The target is an acyl-CoA thioesterase from Alphaproteobacteria.

Target sequence: MPADANPAGDIFGGWLMAHMDMAAGIVAARHCKGRAATVAVEAMKFLQPVRVGDEVSVYADLVQTGRTSMTIDVEAWRRDRTGDERSRVTQARFIFVALDAERRSRVIPRSESEDASNQSQ

Starting binder: MRIQVELTRPDGRRTRITFPVPDLPPEEAERLVEAVAERLERWLRLVPGVRIRRLAPDFLAFTEPAPGAGELREYRLRVRAVD

Predicted structure:
Amino acid sequence: MPADANPAGDIFGGWLMAHMDMAAGIVAARHCKGRAATVAVEAMKFLQPVRVGDEVSVYADLVQTGRTSMTIDVEAWRRDRTGDERSRVTQARFIFVALDAERRSRVIPRSESEDASNQSQ
Amino acid sequence: MRIQVELTRPDGRRTRITFPVPDLPPEEAERLVEAVAERLERWLRLVPGVRIRRLAPDFLAFTEPAPGAGELREYRLRVRAVD
């Protein structure tokens, strides 16, 4: 459980997940040129603990665009403040949906290089 | 450019989480920093017993219930845009 591995974050439940969600949300909002909201988190893996004093880097990568949805793989890596060791601590897949001004789902603008048929949502 | 979120525990020890973002003009970077802080505040409001004080658009303090009566354990959370 991530709670066992992150003394600073364990008190507040989902601390690391909140940061992963924010990182993915920035990628999603940039991609859809507007508001996006998290609708699902899938394939969650808790790999290693985070220790007090570690630095954590979060990386978000858009892997699929549907009609209104975006699938973003997110990884969190820690580094010991006194050493060069890096290890992956958590990874998950986040699903975002593009929203309009009324907070309803909206179609994501197609880029010139994307094929709309690749998108099932 | 990167966004850094730094949590300072009551004992002064810190945890930092960073993630990369596009390079942005200063005003846009400031708005992003504020949006990140606002999002973190929303997550914190889901935690039972936590009381939050927003000290600035990029900075908040929050407390958790302490075991002893009358003791408050204050955490501080600051968001920055860094290179």
């Amino acid at each position: 459980m991530p709670a066992d591995a992150n003394p600073a974050g364990d008190i507040f439940g989902g601390w690391l997940m909140a940061h992963m969600d924010m990182a993915a949300g920035i990628v999603a909002a940039r991609h859809c040129k507007g508001r996006a909201a998290t609708v699902a988190v899938e394939a969650m893996k808790f790999l290693q603990p985070v220790r007090v004093g570690d630095e954590v880097s979060v990386y978000a990568d858009l892997v699929q665009t549907g009609r209104t949805s975006m699938t973003i793989d997110v990884e969190a890596w820690r580094r010991d403040r006194t050493g060069d060791e890096r290890s992956r601590v958590t990874q998950a897949r986040f699903i975002f949906v593009a929203l309009d001004a009324e907070r309803r789902s909206r179609v994501i603008p197609r880029s010139e290089s994307e094929d709309a048929s690749n998108q099932s949502q | 450019m990167r966004i850094q979120v730094e949590l300072t525990r009551p004992d002064g020890r810190r945890t930092r989480i960073t993630f990369p973002v596009p390079d942005l003009p200063p005003e846009e970077a400031e708005r992003l920093v504020e949006a990140v802080a606002e999002r973190l505040e929303r997550w914190l409001r889901l935690v039972p017993g936590v009381r939050i004080r927003r000290l600035a658009p990029d900075f908040l303090a929050f407390t958790e219930p302490a075991p002893g009566a009358g003791e408050l354990r204050e955490y501080r959370l600051r968001v920055r845009a860094v290179d």

All structures and binding outcomes described here are computer predictions, not measurements.

## Binder position 18

If Thr18→Ser were the only difference from the reference (the best design so far, here the starting binder), would predicted binding remain the same? Yes, it would, more or less. This residue in the binder's second strand hydrogen-bonds to target Val56 and Val58, backbone to backbone. Serine keeps those bonds, which do not involve threonine's methyl group.

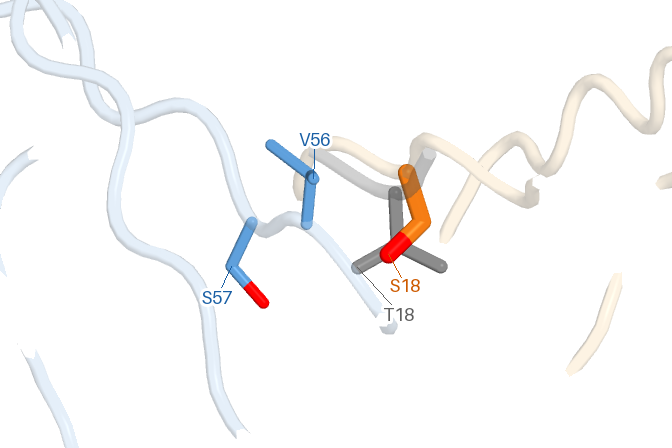
Thr18→Ser beside target Val56 and Ser57, with the old side chain gray, the new one orange and target residues blue. Only one of the repeated predictions is pictured each time, with dashes for its possible hydrogen bonds; only those that persist from model to model count as bonds in the text.

## Binder position 36

Is the interaction with the target likely to be reinforced by Val36→Glu? No, it is predicted to be undermined. The valine, in the binder's first helix, rests against target Met22, and with glutamate the binder cannot be placed reliably. Burying a charge against a greasy side chain probably costs too much in lost contact with water.

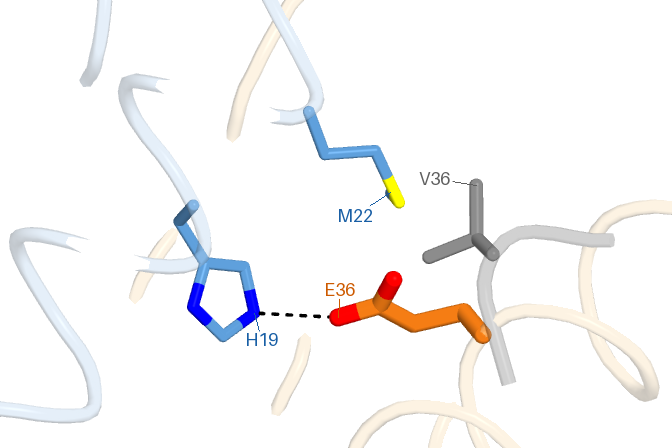
Val36→Glu with target His19 and Met22.

## Binder positions 2 and 19

Does the Arg2→Tyr/Phe19→Lys variant bind more tightly or more loosely than the reference? More loosely, the prediction says, and its position on the target becomes uncertain. In the reference, binder Arg2 hydrogen-bonds to target Ser57, while binder Phe19 lies against target Ala23, Ile26 and Val58. Lysine seems a poor match for that nonpolar patch, but either swap could be responsible.

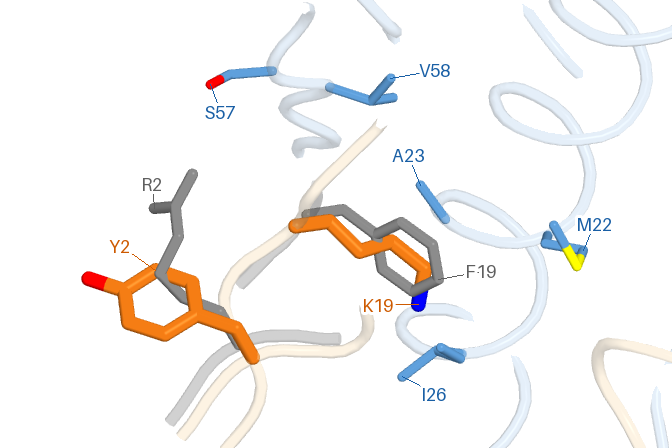
Arg2→Tyr/Phe19→Lys with target Met22, Ala23, Ile26, Ser57 and Val58.

## Binder position 40

With Leu40→Ile as the only change, would predicted binding stay the same? No, it would decrease, and no dependable binding arrangement emerges. The leucine reaches from the first helix to target His19 and Met22. Isoleucine is similarly greasy but branches nearer the backbone, so shape or helix preference may matter here.

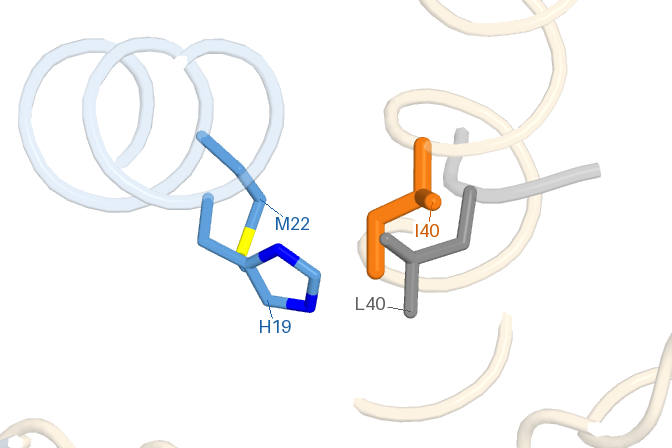
Leu40→Ile with target His19 and Met22.

## Binder position 77

Is Leu77→Ile likely to reinforce the interaction? No, the prediction leaves it about as it is. Both side chains, on the binder's fifth strand, meet target Trp15, and a few new contacts elsewhere bring no clear benefit. Strands accommodate branching near the backbone well, which may explain why this exchange is tolerated here and not at binder position 40.

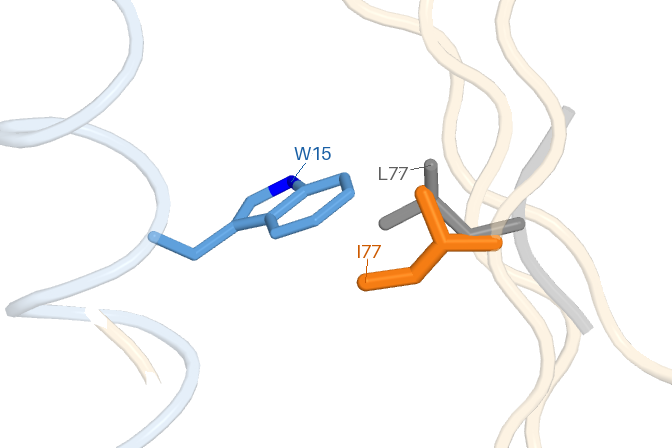
Leu77→Ile with target Trp15.

## Binder position 20

Would the Pro20→Leu variant hold the target more tightly or more loosely? Neither; it is predicted to bind about as well. The proline, in the second strand, leans on target Tyr59, whereas leucine only grazes target Val58. The Tyr59 contact appears dispensable, although small rearrangements elsewhere could be compensating.

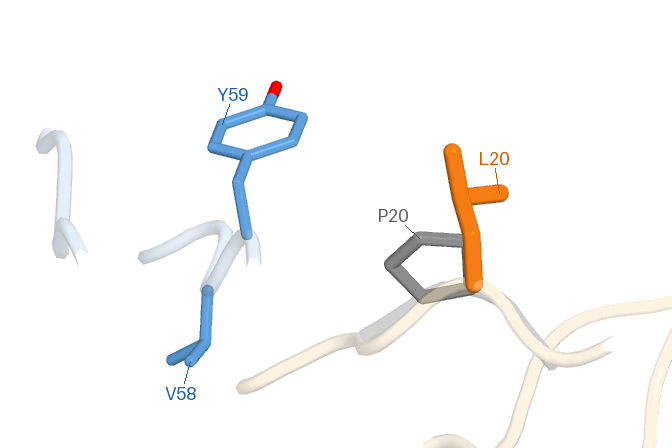
Pro20→Leu with target Val58 and Tyr59.

## Binder position 47

If Val47→Ser were the sole difference, would computed binding be unchanged? Yes, roughly. In this binder loop, valine just brushes target Phe12 and serine just brushes target Ile11. With so little contact, the side chain's polarity probably matters little.

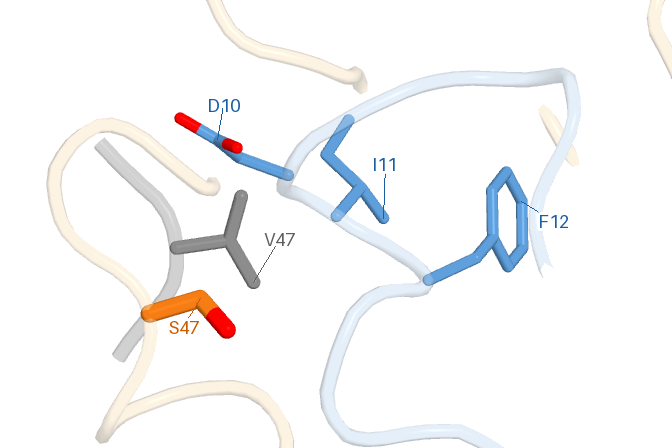
Val47→Ser with target Asp10, Ile11 and Phe12.

## Binder position 14

Should we expect Arg14→His to strengthen the interaction? No, it is expected to stay much the same. The arginine, in the second strand, has only a glancing contact with target Gly53. Histidine hydrogen-bonds to that glycine, but backbone to backbone, so the bond needs no particular side chain.

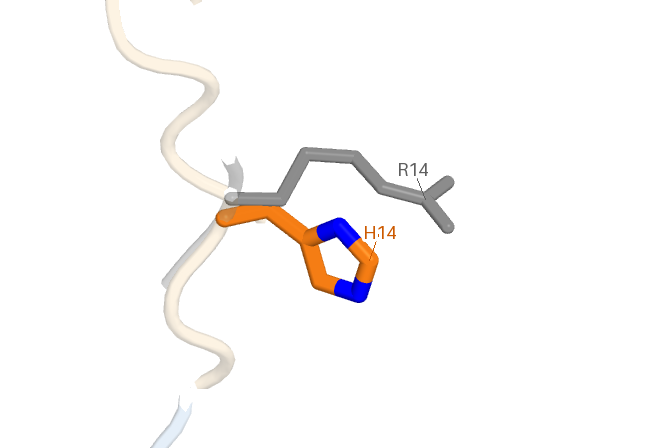
Arg14→His, with no target residue near enough to be drawn.

## Binder position 19

Does the Phe19→Tyr variant bind more tightly or more loosely than the reference? More tightly, according to the prediction. Tyrosine keeps phenylalanine's contacts with target Ala23, Ile26 and Val58 and also reaches target His19 and Met22. The ring seems to preserve the nonpolar fit while the hydroxyl extends it toward a polar neighbor. This variant becomes the reference.

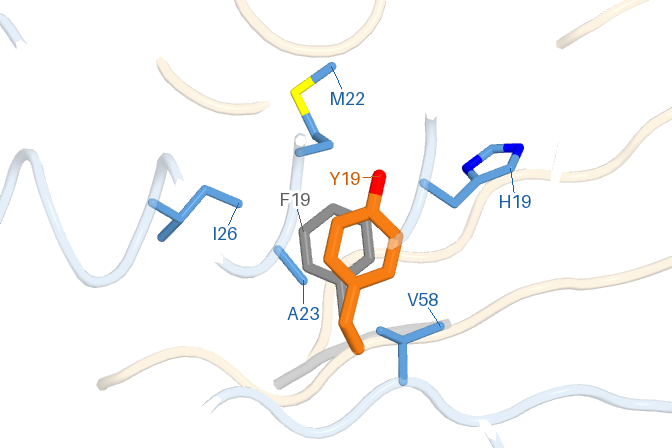
Phe19→Tyr with target His19, Met22, Ala23, Ile26 and Val58.

## Binder positions 44 and 75

If Leu44→Gln/Tyr75→Met were all that differed from the reference, would predicted binding remain the same? No, it would decrease. In the first helix, glutamine still meets target Trp15, as leucine does. In the fifth strand, a faint contact with target Pro7 gives way to one with target Ile11. The binder also shifts on the target. A polar amide may suit the tryptophan less well, but the two swaps' effects cannot be separated.

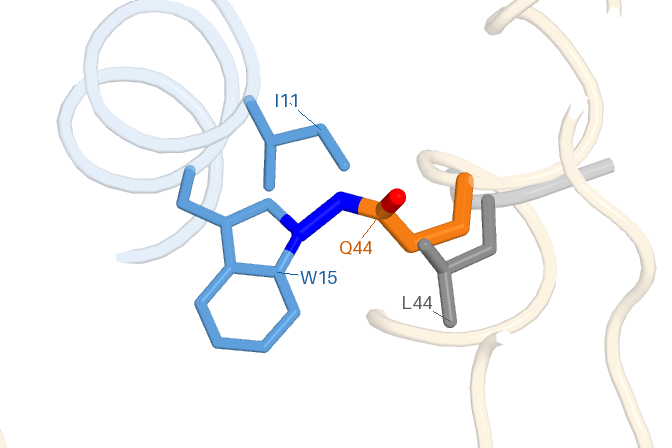
Leu44→Gln with target Ile11 and Trp15.

## Binder positions 39 and 64

Is the interaction likely to be reinforced by Arg39→Thr/Glu64→Gln? No, it is predicted to weaken. Binder Arg39, in the first helix, forms a salt bridge with target Asp21 and lies against target Met22; short, uncharged threonine keeps only the methionine contact. Binder residue 64, in the fourth strand, trades target Pro7 for Ile11. The lost salt bridge is a plausible cause, though neither swap is tested alone.

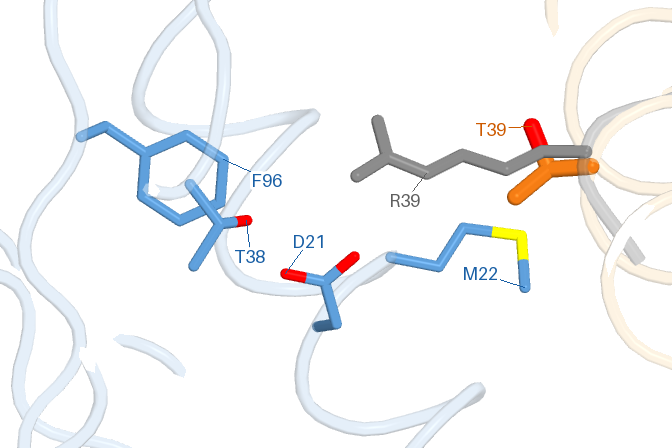
Arg39→Thr with target Asp21, Met22, Thr38 and Phe96.

## Binder positions 13 and 22

Would the Arg13→Lys/Pro22→Ala variant bind more tightly or more loosely? Neither; its modelled binding is about the same. Lysine, like arginine, offers target Val52 a long hydrocarbon stem from the second strand. In the loop after that strand, alanine hardly reaches target Arg30, which proline rests against, so that contact seems to contribute little.

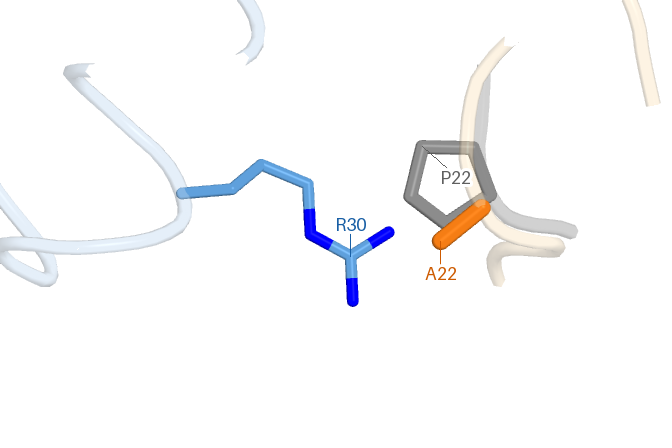
Pro22→Ala with target Arg30.

## Binder position 5

With Val5→Ser as the only difference, would predicted binding remain the same? No, it would increase greatly. Valine, in the first strand, simply sits against target His19. Serine touches both target Trp15 and His19 and hydrogen-bonds to each, suggesting that a small hydroxyl suits these nitrogen-bearing rings.

The binder also resettles. Its Leu7, Thr15 and Ile17 come against target Trp15, while its Leu44 leaves that ring, its Trp43 leaves target Ala18, and its Thr18 loses a hydrogen bond to target Ser57. The gain may reflect this new fit as well as serine's own bonds. This variant, which retains Phe19→Tyr, becomes the reference.

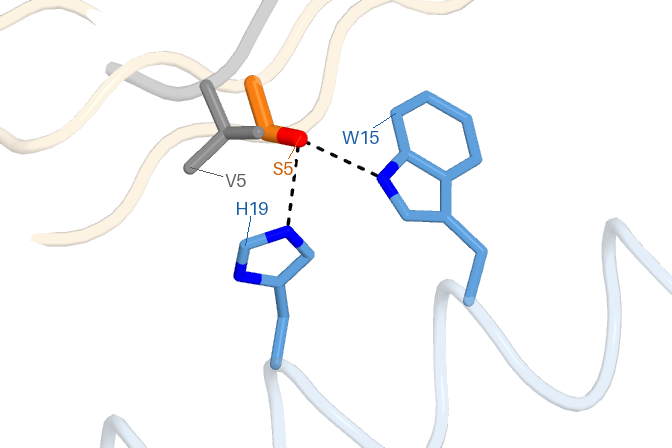
Val5→Ser with target Trp15 and His19.

## Binder positions 9 and 16

Is Arg9→Glu/Arg16→Ser likely to reinforce the interaction? Yes, it is predicted to be reinforced. Binder residue 9, in the first strand, touches target Val52 with either charge. In the second strand, serine keeps arginine's backbone hydrogen bonds to target Asp54 and Val56 but gives up the salt bridge to target Glu55. These contacts do not explain the gain, and neither swap can be credited alone. Both are carried into the new reference.

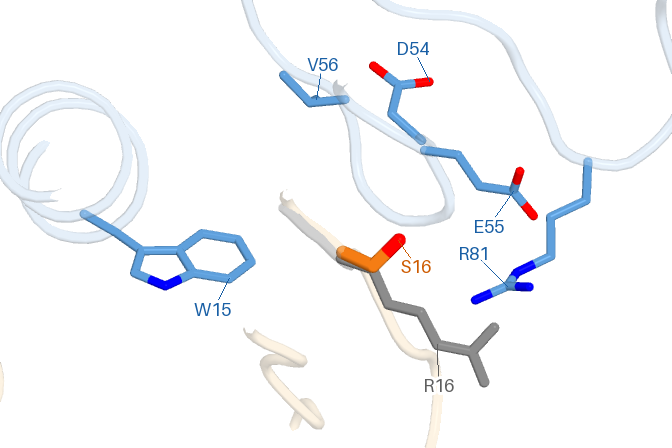
Arg16→Ser with target Trp15, Asp54, Glu55, Val56 and Arg81.

## Binder position 13

Does the Arg13→Ser variant bind more tightly or more loosely than the reference? Neither; it is expected to do about as well. Arginine lies along target Val52, which the shorter serine scarcely reaches. That contact appears to add little, so the reference stands.

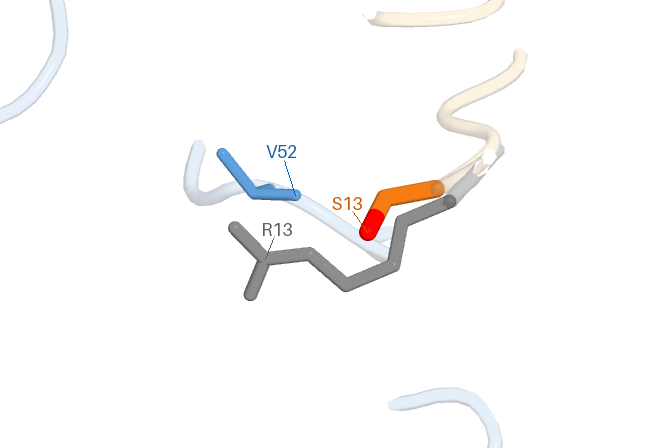
Arg13→Ser with target Val52.

## Binder position 9

If Glu9→Ile were the only change, would predicted binding remain the same? Yes, approximately. Isoleucine keeps the contact with target Val52 and adds one with target Phe12, but binder Thr15 loses its own contact with Phe12. The two may offset each other, and a negative charge seems unnecessary here. The reference keeps its glutamate.

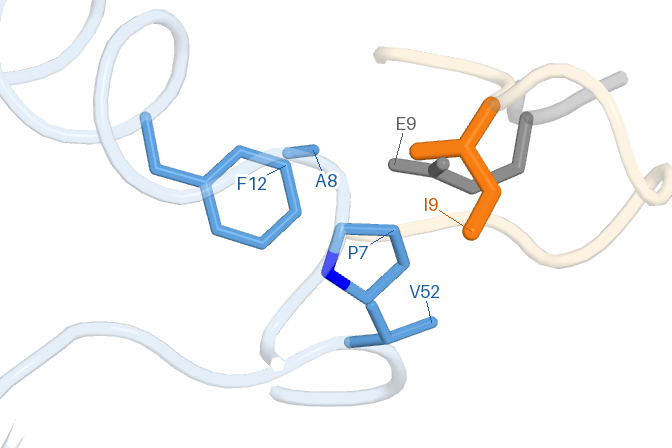
Glu9→Ile with target Pro7, Ala8, Phe12 and Val52.

## What this target wants

The best design overall carries Val5→Ser/Arg9→Glu/Arg16→Ser/Phe19→Tyr. It is predicted to bind far better than the starting binder, with a confidently modelled interface.

Its sequence: MRIQSELTEPDGRRTSITYPVPDLPPEEAERLVEAVAERLERWLRLVPGVRIRRLAPDFLAFTEPAPGAGELREYRLRVRAVD

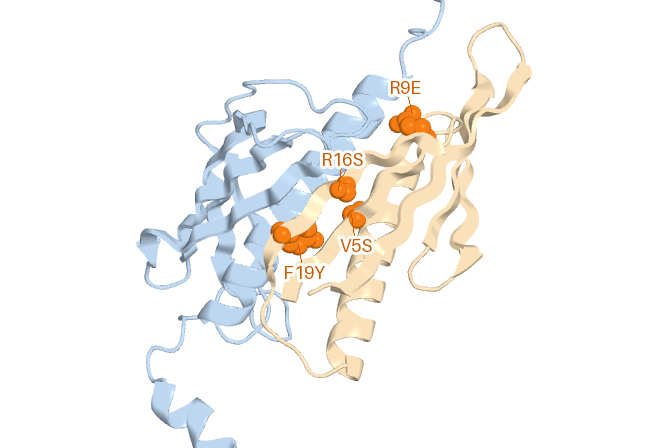
The whole final complex, with the target pale blue, the binder pale orange and the side chains that differ from the start as orange spheres.

The predictions favor a binder that pairs its second strand with the target backbone at Gly53, Asp54, Val56 and Val58. Binder positions 14, 16 and 18 supply those hydrogen bonds and accept the alternative side chains tried.

Side-chain choice appears to matter most along the target helix running through Trp15, His19 and Met22. The largest predicted gain comes from a small hydroxyl at binder position 5, bonding to target Trp15 and His19, with binder Leu7, Thr15, Ile17, Trp43 and Leu77 also gathered around the tryptophan. Binder position 19 favors tyrosine, which in the best design hydrogen-bonds to target His19 and covers target Ala23 and Val58. Against target Met22, the predictions favor keeping the binder's nonpolar Val36 and Leu40 and, less certainly, its Arg39, which pairs with target Asp21.

The predictions argue against glutamate at binder position 36 and against even isoleucine at 40. Lysine at 19, threonine at 39 and glutamine at 44 are also suspect, though each appears only alongside another swap. Binder positions 13, 20, 22 and 47 seem permissive, and a salt bridge to target Glu55 does not appear to be needed.